Engineer: The target is an N-acetyltransferase domain-containing protein: MEIRKYQSNDIKEIAKLFYETVHTINKTDYSKEQLAVWATGDIDITKWDISFQSHHSFVALENDVIVGFGDIDETGYLDRLYVHKNFQGRGIATAICDLLEKEVSVDCIQVHASITAKPFFLKRGYKVIKEQEVERQGVLLTNYLMEKCL

The starting design is a 94-residue minibinder: MARFAALSEEQQREVRERAEAALELLRDRPDDTYAQLTVVVDRDGRLLFRTGIARGPPLPPDGTFDPEALAERAARPSRRGRTIRFYLFLRRRR

The two are predicted to dock like this:
Amino acid sequence: MEIRKYQSNDIKEIAKLFYETVHTINKTDYSKEQLAVWATGDIDITKWDISFQSHHSFVALENDVIVGFGDIDETGYLDRLYVHKNFQGRGIATAICDLLEKEVSVDCIQVHASITAKPFFLKRGYKVIKEQEVERQGVLLTNYLMEKCL
Amino acid sequence: MARFAALSEEQQREVRERAEAALELLRDRPDDTYAQLTVVVDRDGRLLFRTGIARGPPLPPDGTFDPEALAERAARPSRRGRTIRFYLFLRRRR
């Protein structure tokens, strides 16, 4: 497994990974309607590319295939963290998070963790600040505002 | 509250301006929508902001921005040094 900085030509492979992971891994905690608005299958690749370029963004590779990605902004907001559905439980999310946490100059890191991801961040020492619901296309999805101070 | 009050007058003014901008994001949204404004003051005194929007349990009934009356959740201290981090949970007045 290799981890490198995001590049704009990664975006289409990332979009596929994101869609497949949300619709397989997150289905244990979210309804089909919720998954459909979370990962529509048609993300705005221009907006995602711009945000990845403005954040500290990394991809993990196995045999030249992207198997995970994540990004963190300058305020310490961990925006995205996804691991390929077929590569779960191999320490990929841990390796990406270790890098993201080293990249920030602020003292604390914030994440809006899905129900599915909450246990992972708890194990990493994040604490739940608030349970909240976010709205996408009229559908509510539960997440957790969590924080870790380094 | 104590975190906001510890800011300089200039910093407080900038936070209020960003809070007003965050409240504008709530226009045309359901009444139980709130904005979360993350405020970070780095070691050089520079303000960093992030705004989020969510639905959830009622915040204090006052929908007017007032950092002294709104819920504030302080980040815990960091071993790397001192920065100021707090959250403002903002809701529009009806």
């Amino acid at each position: 497994m290799e981890i490198r900085k995001y590049q704009s030509n990664d975006i289409k492979e990332i979009a596929k990974l994101f869609y497949e992971t949300v619709h397989t891994i997150n289905k244990t905690d979210y309804s089909k309607e919720q998954l459909a608005v979370w990962a529509t299958g048609d993300i705005d690749i221009t907006k995602w590319d711009i945000s990845f370029q403005s954040h500290h963004s990394f991809v993990a590779l196995e045999n030249d295939v992207i198997v995970g990605f994540g990004d963190i902004d300058e305020t310490g907001y961990l925006d995205r963290l996804y691991v390929h559905k077929n590569f779960q439980g191999r320490g990929i999310a841990t390796a990406i998070c270790d890098l993201l946490e080293k990249e920030v100059s602020v003292d604390c890191i914030q994440v809006h963790a899905s129900i599915t991801a909450k246990p992972f961040f708890l194990k990493r020492g994040y604490k739940v600040i608030k349970e909240q619901e976010v709205e996408r296309q009229g559908v509510l999805l539960t997440n957790y505002l969590m924080e870790k101070c380094l | 509250m104590a975190r906001f009050a510890a800011l300089s007058e200039e910093q407080q003014r900038e936070v209020r301006e960003r809070a007003e901008a965050a409240l504008e994001l709530l226009r045309d949204r359901p009444d139980d929508t709130y904005a979360q404004l993350t405020v970070v003051v780095d070691r050089d005194g520079r303000l960093l902001f992030r705004t989020g929007i969510a639905r959830g349990p009622p915040l204090p009934p006052d929908g007017t921005f007032d950092p002294e009356a709104l819920a504030e959740r302080a980040a815990r201290p960091s071993r790397r040094g001192r920065t100021i981090r707090f959250y403002l949970f903002l809701r529009r007045r009806r």

How does it sit?

Analyst: All structures and binding effects here are computed predictions, not measurements. The binder engages mainly through three strands. On strand 1, Tyr34 meets target Lys130 and Gln132, while Gln36 and Thr38 hydrogen-bond to target Gln110. On strand 2, Arg50 holds target Tyr77, and Arg55 pairs backbones with target Glu133. On strand 3, Arg85, Tyr87 and Phe89 rest against target Cys108, Glu147 and Leu145, respectively.

Engineer: Describe the change in predicted affinity from the binder substitutions Arg80Val + Tyr87Thr.

Analyst: Predicted affinity holds steady, so the start remains our reference, the best design so far. Loop residue Arg80 only grazes the target, and valine makes no lasting contact. Thr87 loses tyrosine's hold on target Glu147 but still hydrogen-bonds to target Gln110, which may suffice.

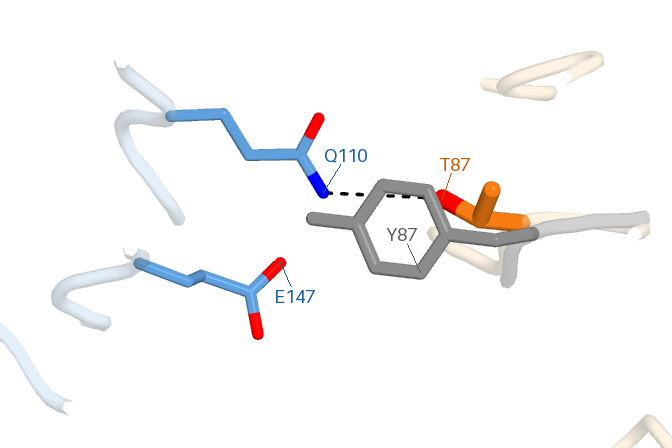
Tyr87Thr beside target Gln110 and Glu147, with the old side chain gray, the new one orange and target residues blue. Dashes in these pictures mark polar contacts in a single prediction; only those that persist from model to model count as bonds in the text.

Engineer: Does Gln36Met + Arg76Ser undermine what the reference does well?

Analyst: No, it is predicted to build on it, and becomes the reference. Met36 gives up the hydrogen bond to target Gln110 but stays against target Leu145, plausibly a better partner for a nonpolar chain. Loop position 76 makes no stable contact either way, while binder Arg43 gains a hydrogen bond to target Val106's backbone. Neither substitution can be credited alone.

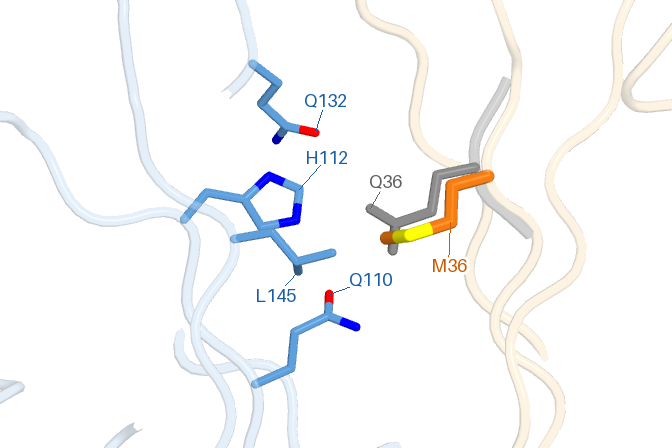
Gln36Met with target Gln110, His112, Gln132 and Leu145.

Engineer: How does Asp42Ala + Phe89Ser affect the thermodynamic favourability of binding?

Analyst: Computed favourability goes down, and the reference stays. Strand 1's Asp42 rests against target Ser105, and Phe89 now against target Lys130; the smaller replacements keep neither contact. Binder Arg43 also loses its backbone bonds to target Ser105 and Val106.

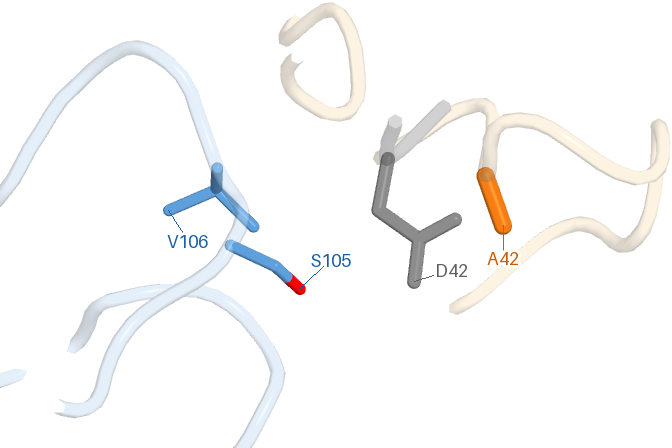
Asp42Ala with target Ser105 and Val106.

Engineer: I'm worried Met36Ile + Arg85Leu might wreck binding. Should I be?

Analyst: No, predicted binding is about the same, and the reference stands. Ile36 leaves target Leu145. Leu85 trades arginine's hydrogen bond to target Thr75 and salt bridge to target Glu147 for packing against target Gln110, while keeping target Cys108. Binder Tyr87 picks up target Leu145, perhaps compensating.

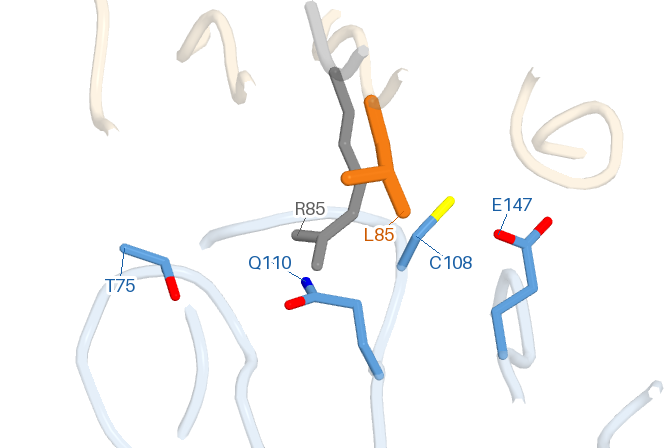
Arg85Leu with target Thr75, Cys108, Gln110 and Glu147.

Engineer: What happens to predicted affinity with Arg50Glu + Tyr87Gln?

Analyst: It falls sharply, so both are dropped. The binder cannot be placed reliably, leaving its new contacts unknown. Glutamate replaces the arginine holding target Tyr77 and might be repelled by nearby target Asp73, though Tyr87's hydrogen bonds are also at stake.

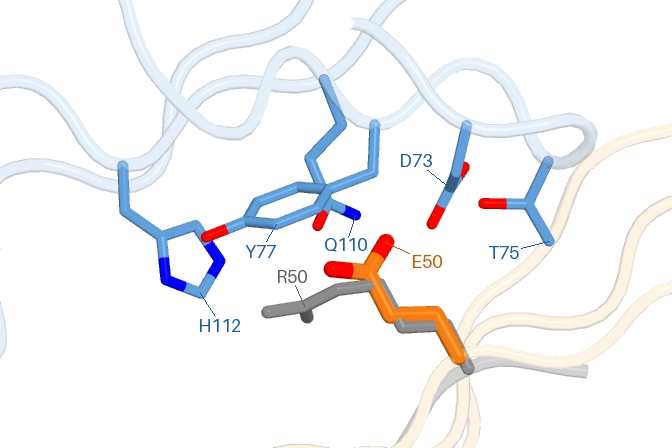
Arg50Glu laid onto the earlier design's pose, near target Asp73, Thr75 and Tyr77.

Engineer: Does Tyr34Thr + Pro77Tyr undermine the reference's strengths?

Analyst: Yes, severely in the prediction, so we keep the reference. No trustworthy binding arrangement emerges. Threonine may be too short to reach target Lys130 and Gln132 as Tyr34 does. Pro77 merely brushes target Cys149, but replacing it could alter its loop.

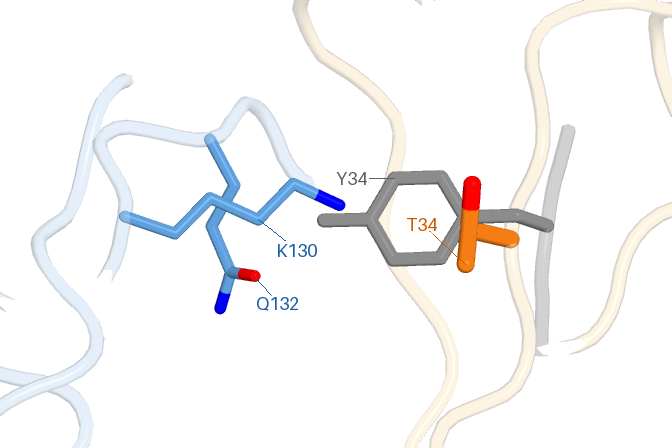
Tyr34Thr with target Lys130 and Gln132.

Engineer: How does binding favourability respond to Val40Trp + Ala54Thr?

Analyst: It is predicted to drop steeply, and the reference holds. Val40 on strand 1 sits against target Val106, and Ala54 on strand 2 against target Gln132. Larger side chains may crowd either spot, but the new placement is too uncertain to tell.

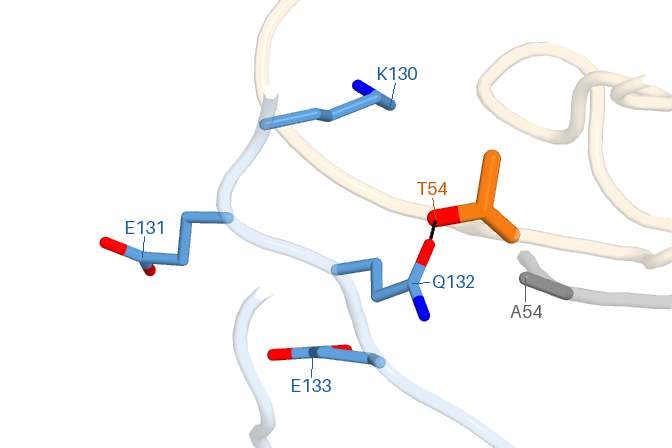
Ala54Thr with target Lys130, Glu131, Gln132 and Glu133.

Engineer: Should I worry about Tyr34Lys + Leu70Ile?

Analyst: Yes, binding is predicted to worsen greatly, so neither is kept. With no dependable pose, I can only infer that lysine sacrifices the ring's packing and puts like charge beside target Lys130. Changing Leu70 on helix 3 could also disturb its contact with target Ile129.

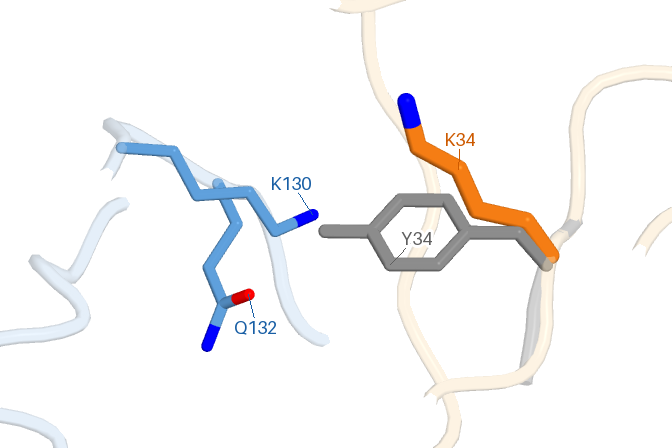
Tyr34Lys with target Lys130 and Gln132.

Engineer: Describe what Gly52Asp + Phe89Trp does to predicted affinity.

Analyst: Predicted affinity rises, making this the reference. On strand 2, Asp52 reaches target His112, where glycine offers no contact. The broader Trp89 ring spans target Leu145 as well as target Lys130. Together they seem to outweigh binder Arg43's lost backbone bonds and salt bridge to target Asp107.

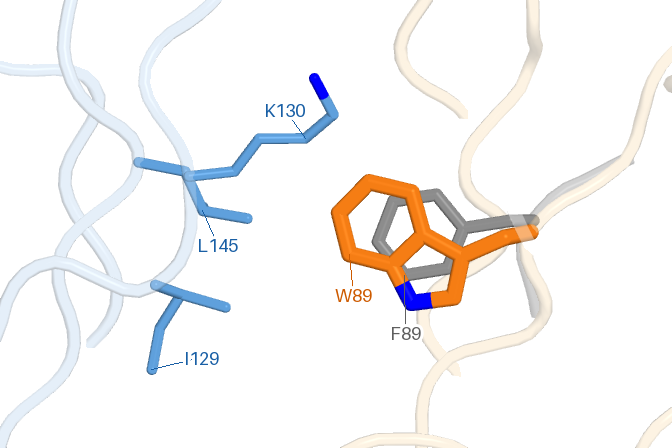
Phe89Trp with target Ile129, Lys130 and Leu145.

Engineer: Does Tyr34Phe + Tyr87Ser undercut the reference?

Analyst: Yes, predicted binding is far worse, and the pair is discarded. Position 34 loses target Lys130 and Gln132, position 87 loses target Glu147, and binder Thr38 lets go of target Gln110. Since phenylalanine retains the ring, Tyr34's hydroxyl may matter, although Ser87 could share the blame.

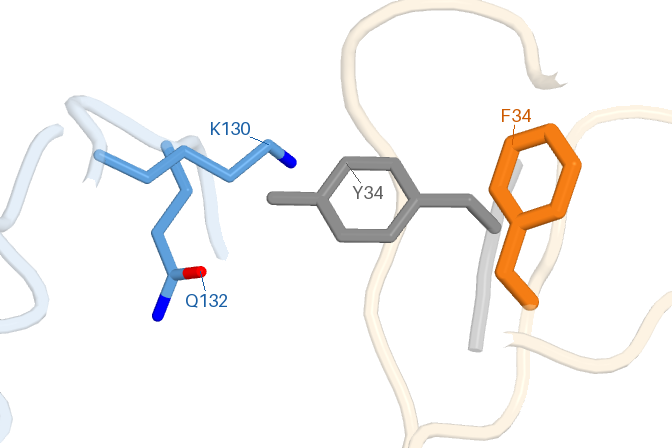
Tyr34Phe with target Lys130 and Gln132.

Engineer: How is thermodynamic favourability affected by Asp42Asn + Trp89Phe?

Analyst: It is essentially unaffected in the prediction, so the reference remains. Either residue at 42 just skims target Val106. Phe89 keeps target Lys130 but loses target Leu145, suggesting tryptophan's extra reach is dispensable here.

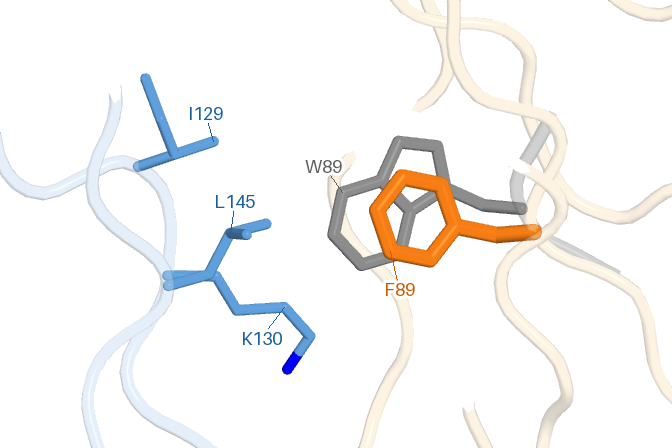
Trp89Phe with target Ile129, Lys130 and Leu145.

Engineer: I'm worried about Arg50Val + Thr83Val. Should I be?

Analyst: Yes, binding is expected to be much weaker, and neither carries forward. The binder's position is unresolved, but valine side chains cannot reproduce Arg50's hydrogen bond to target Tyr77 or loop residue Thr83's to target Asp107. Either loss could matter.

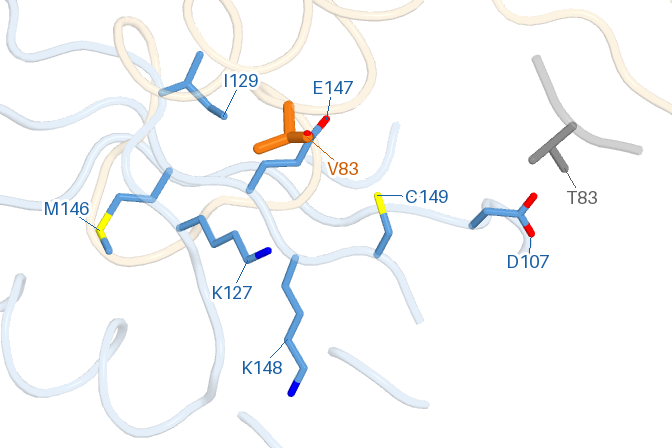
Thr83Val laid onto the earlier design's pose, near target Asp107, Glu147 and Cys149.

Engineer: How does predicted affinity change with Pro61Glu + Phe65Glu?

Analyst: It rises, and this design becomes the reference. Neither loop position holds the target before or after, so their own contacts don't explain it. Binder Arg43 gains hydrogen bonds to the backbone of target Val104, Ser105 and Val106, suggesting an indirect effect.

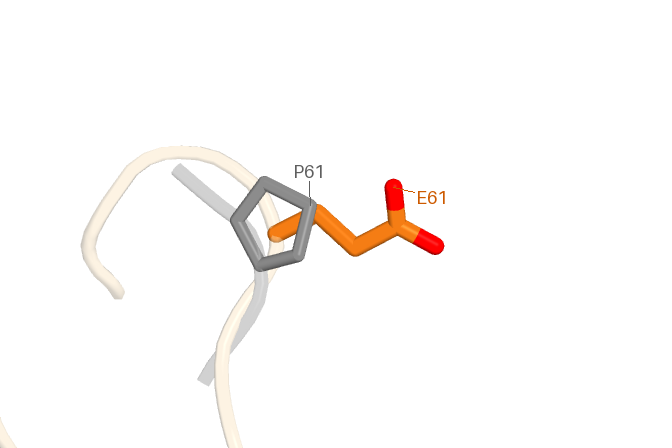
Pro61Glu, with no target residue close enough to draw.

Engineer: Does Arg50Leu + Arg55Tyr undermine what the reference does well?

Analyst: Yes, modelled binding weakens, so the reference stays. Leu50 still touches target Tyr77 but loses the hydrogen bond to it and the salt bridge to target Asp73. Tyr55 preserves backbone pairing with target Glu133 but replaces the salt bridge to target Glu135 with packing. These acidic patches seem to prefer positive partners.

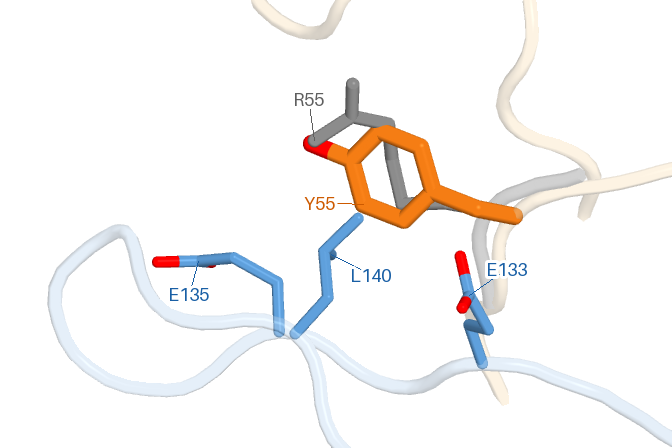
Arg55Tyr with target Glu133, Glu135 and Leu140.

Engineer: What does Asp52Ser + Pro77Tyr do to binding favourability?

Analyst: Computed favourability is about level, leaving the reference in place. Ser52 only grazes target His112, where aspartate packs, and loop position 77 stays unengaged. Tolerance of Pro77Tyr here points toward Tyr34Thr as the likelier problem in their earlier pairing.

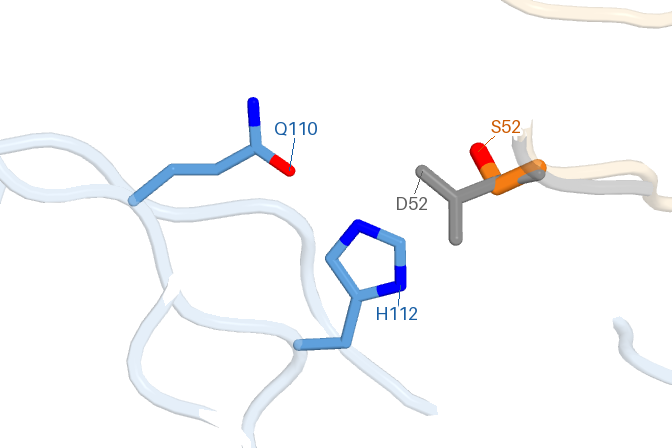
Asp52Ser with target Gln110 and His112.

Engineer: Which design is best overall?

Analyst: The one carrying Gln36Met + Gly52Asp + Pro61Glu + Phe65Glu + Arg76Ser + Phe89Trp. It is predicted to bind far better than the start, with a confidently modelled interface. Its sequence is: MARFAALSEEQQREVRERAEAALELLRDRPDDTYAMLTVVVDRDGRLLFRTDIARGPPLPEDGTEDPEALAERAASPSRRGRTIRFYLWLRRRR

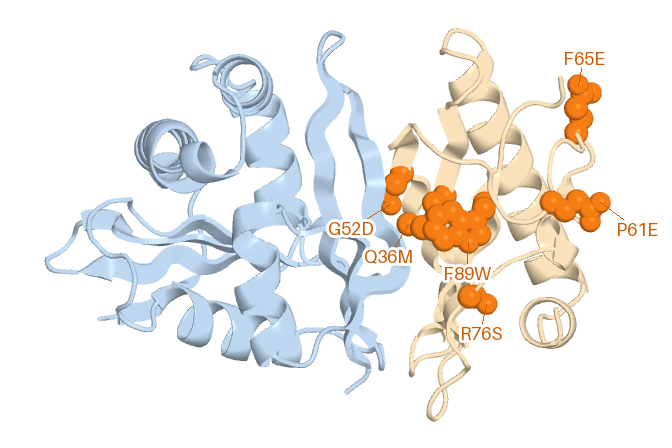
The final complex, with the target pale blue, the binder pale orange and side chains differing from the start as orange spheres.

Engineer: What does this target want from a binder?

Analyst: The predictions favor tyrosine at binder position 34, against target Lys130, and arginines at 50 and 55, facing target Asp73 and Glu135. They also favor methionine at 36 against target Leu145, an aromatic ring at 89, and compact side chains at 40 and 54. The best design has binder Thr38 and Thr83 hydrogen-bonding to target Gln110 and Asp107, binder Arg43 gripping the target loop around Ser105, and glutamates at 61 and 65 outside the interface.

Some positions look flexible: binder 52 tolerates serine, 85 leucine and 87 threonine, though designs with glutamine or serine at 87 fare badly. The predictions argue against replacing Tyr34, removing Arg50's positive charge, enlarging 40 and 54 together, or shrinking 42 and 89 together. Because the substitutions come in pairs, each single-position preference remains an inference.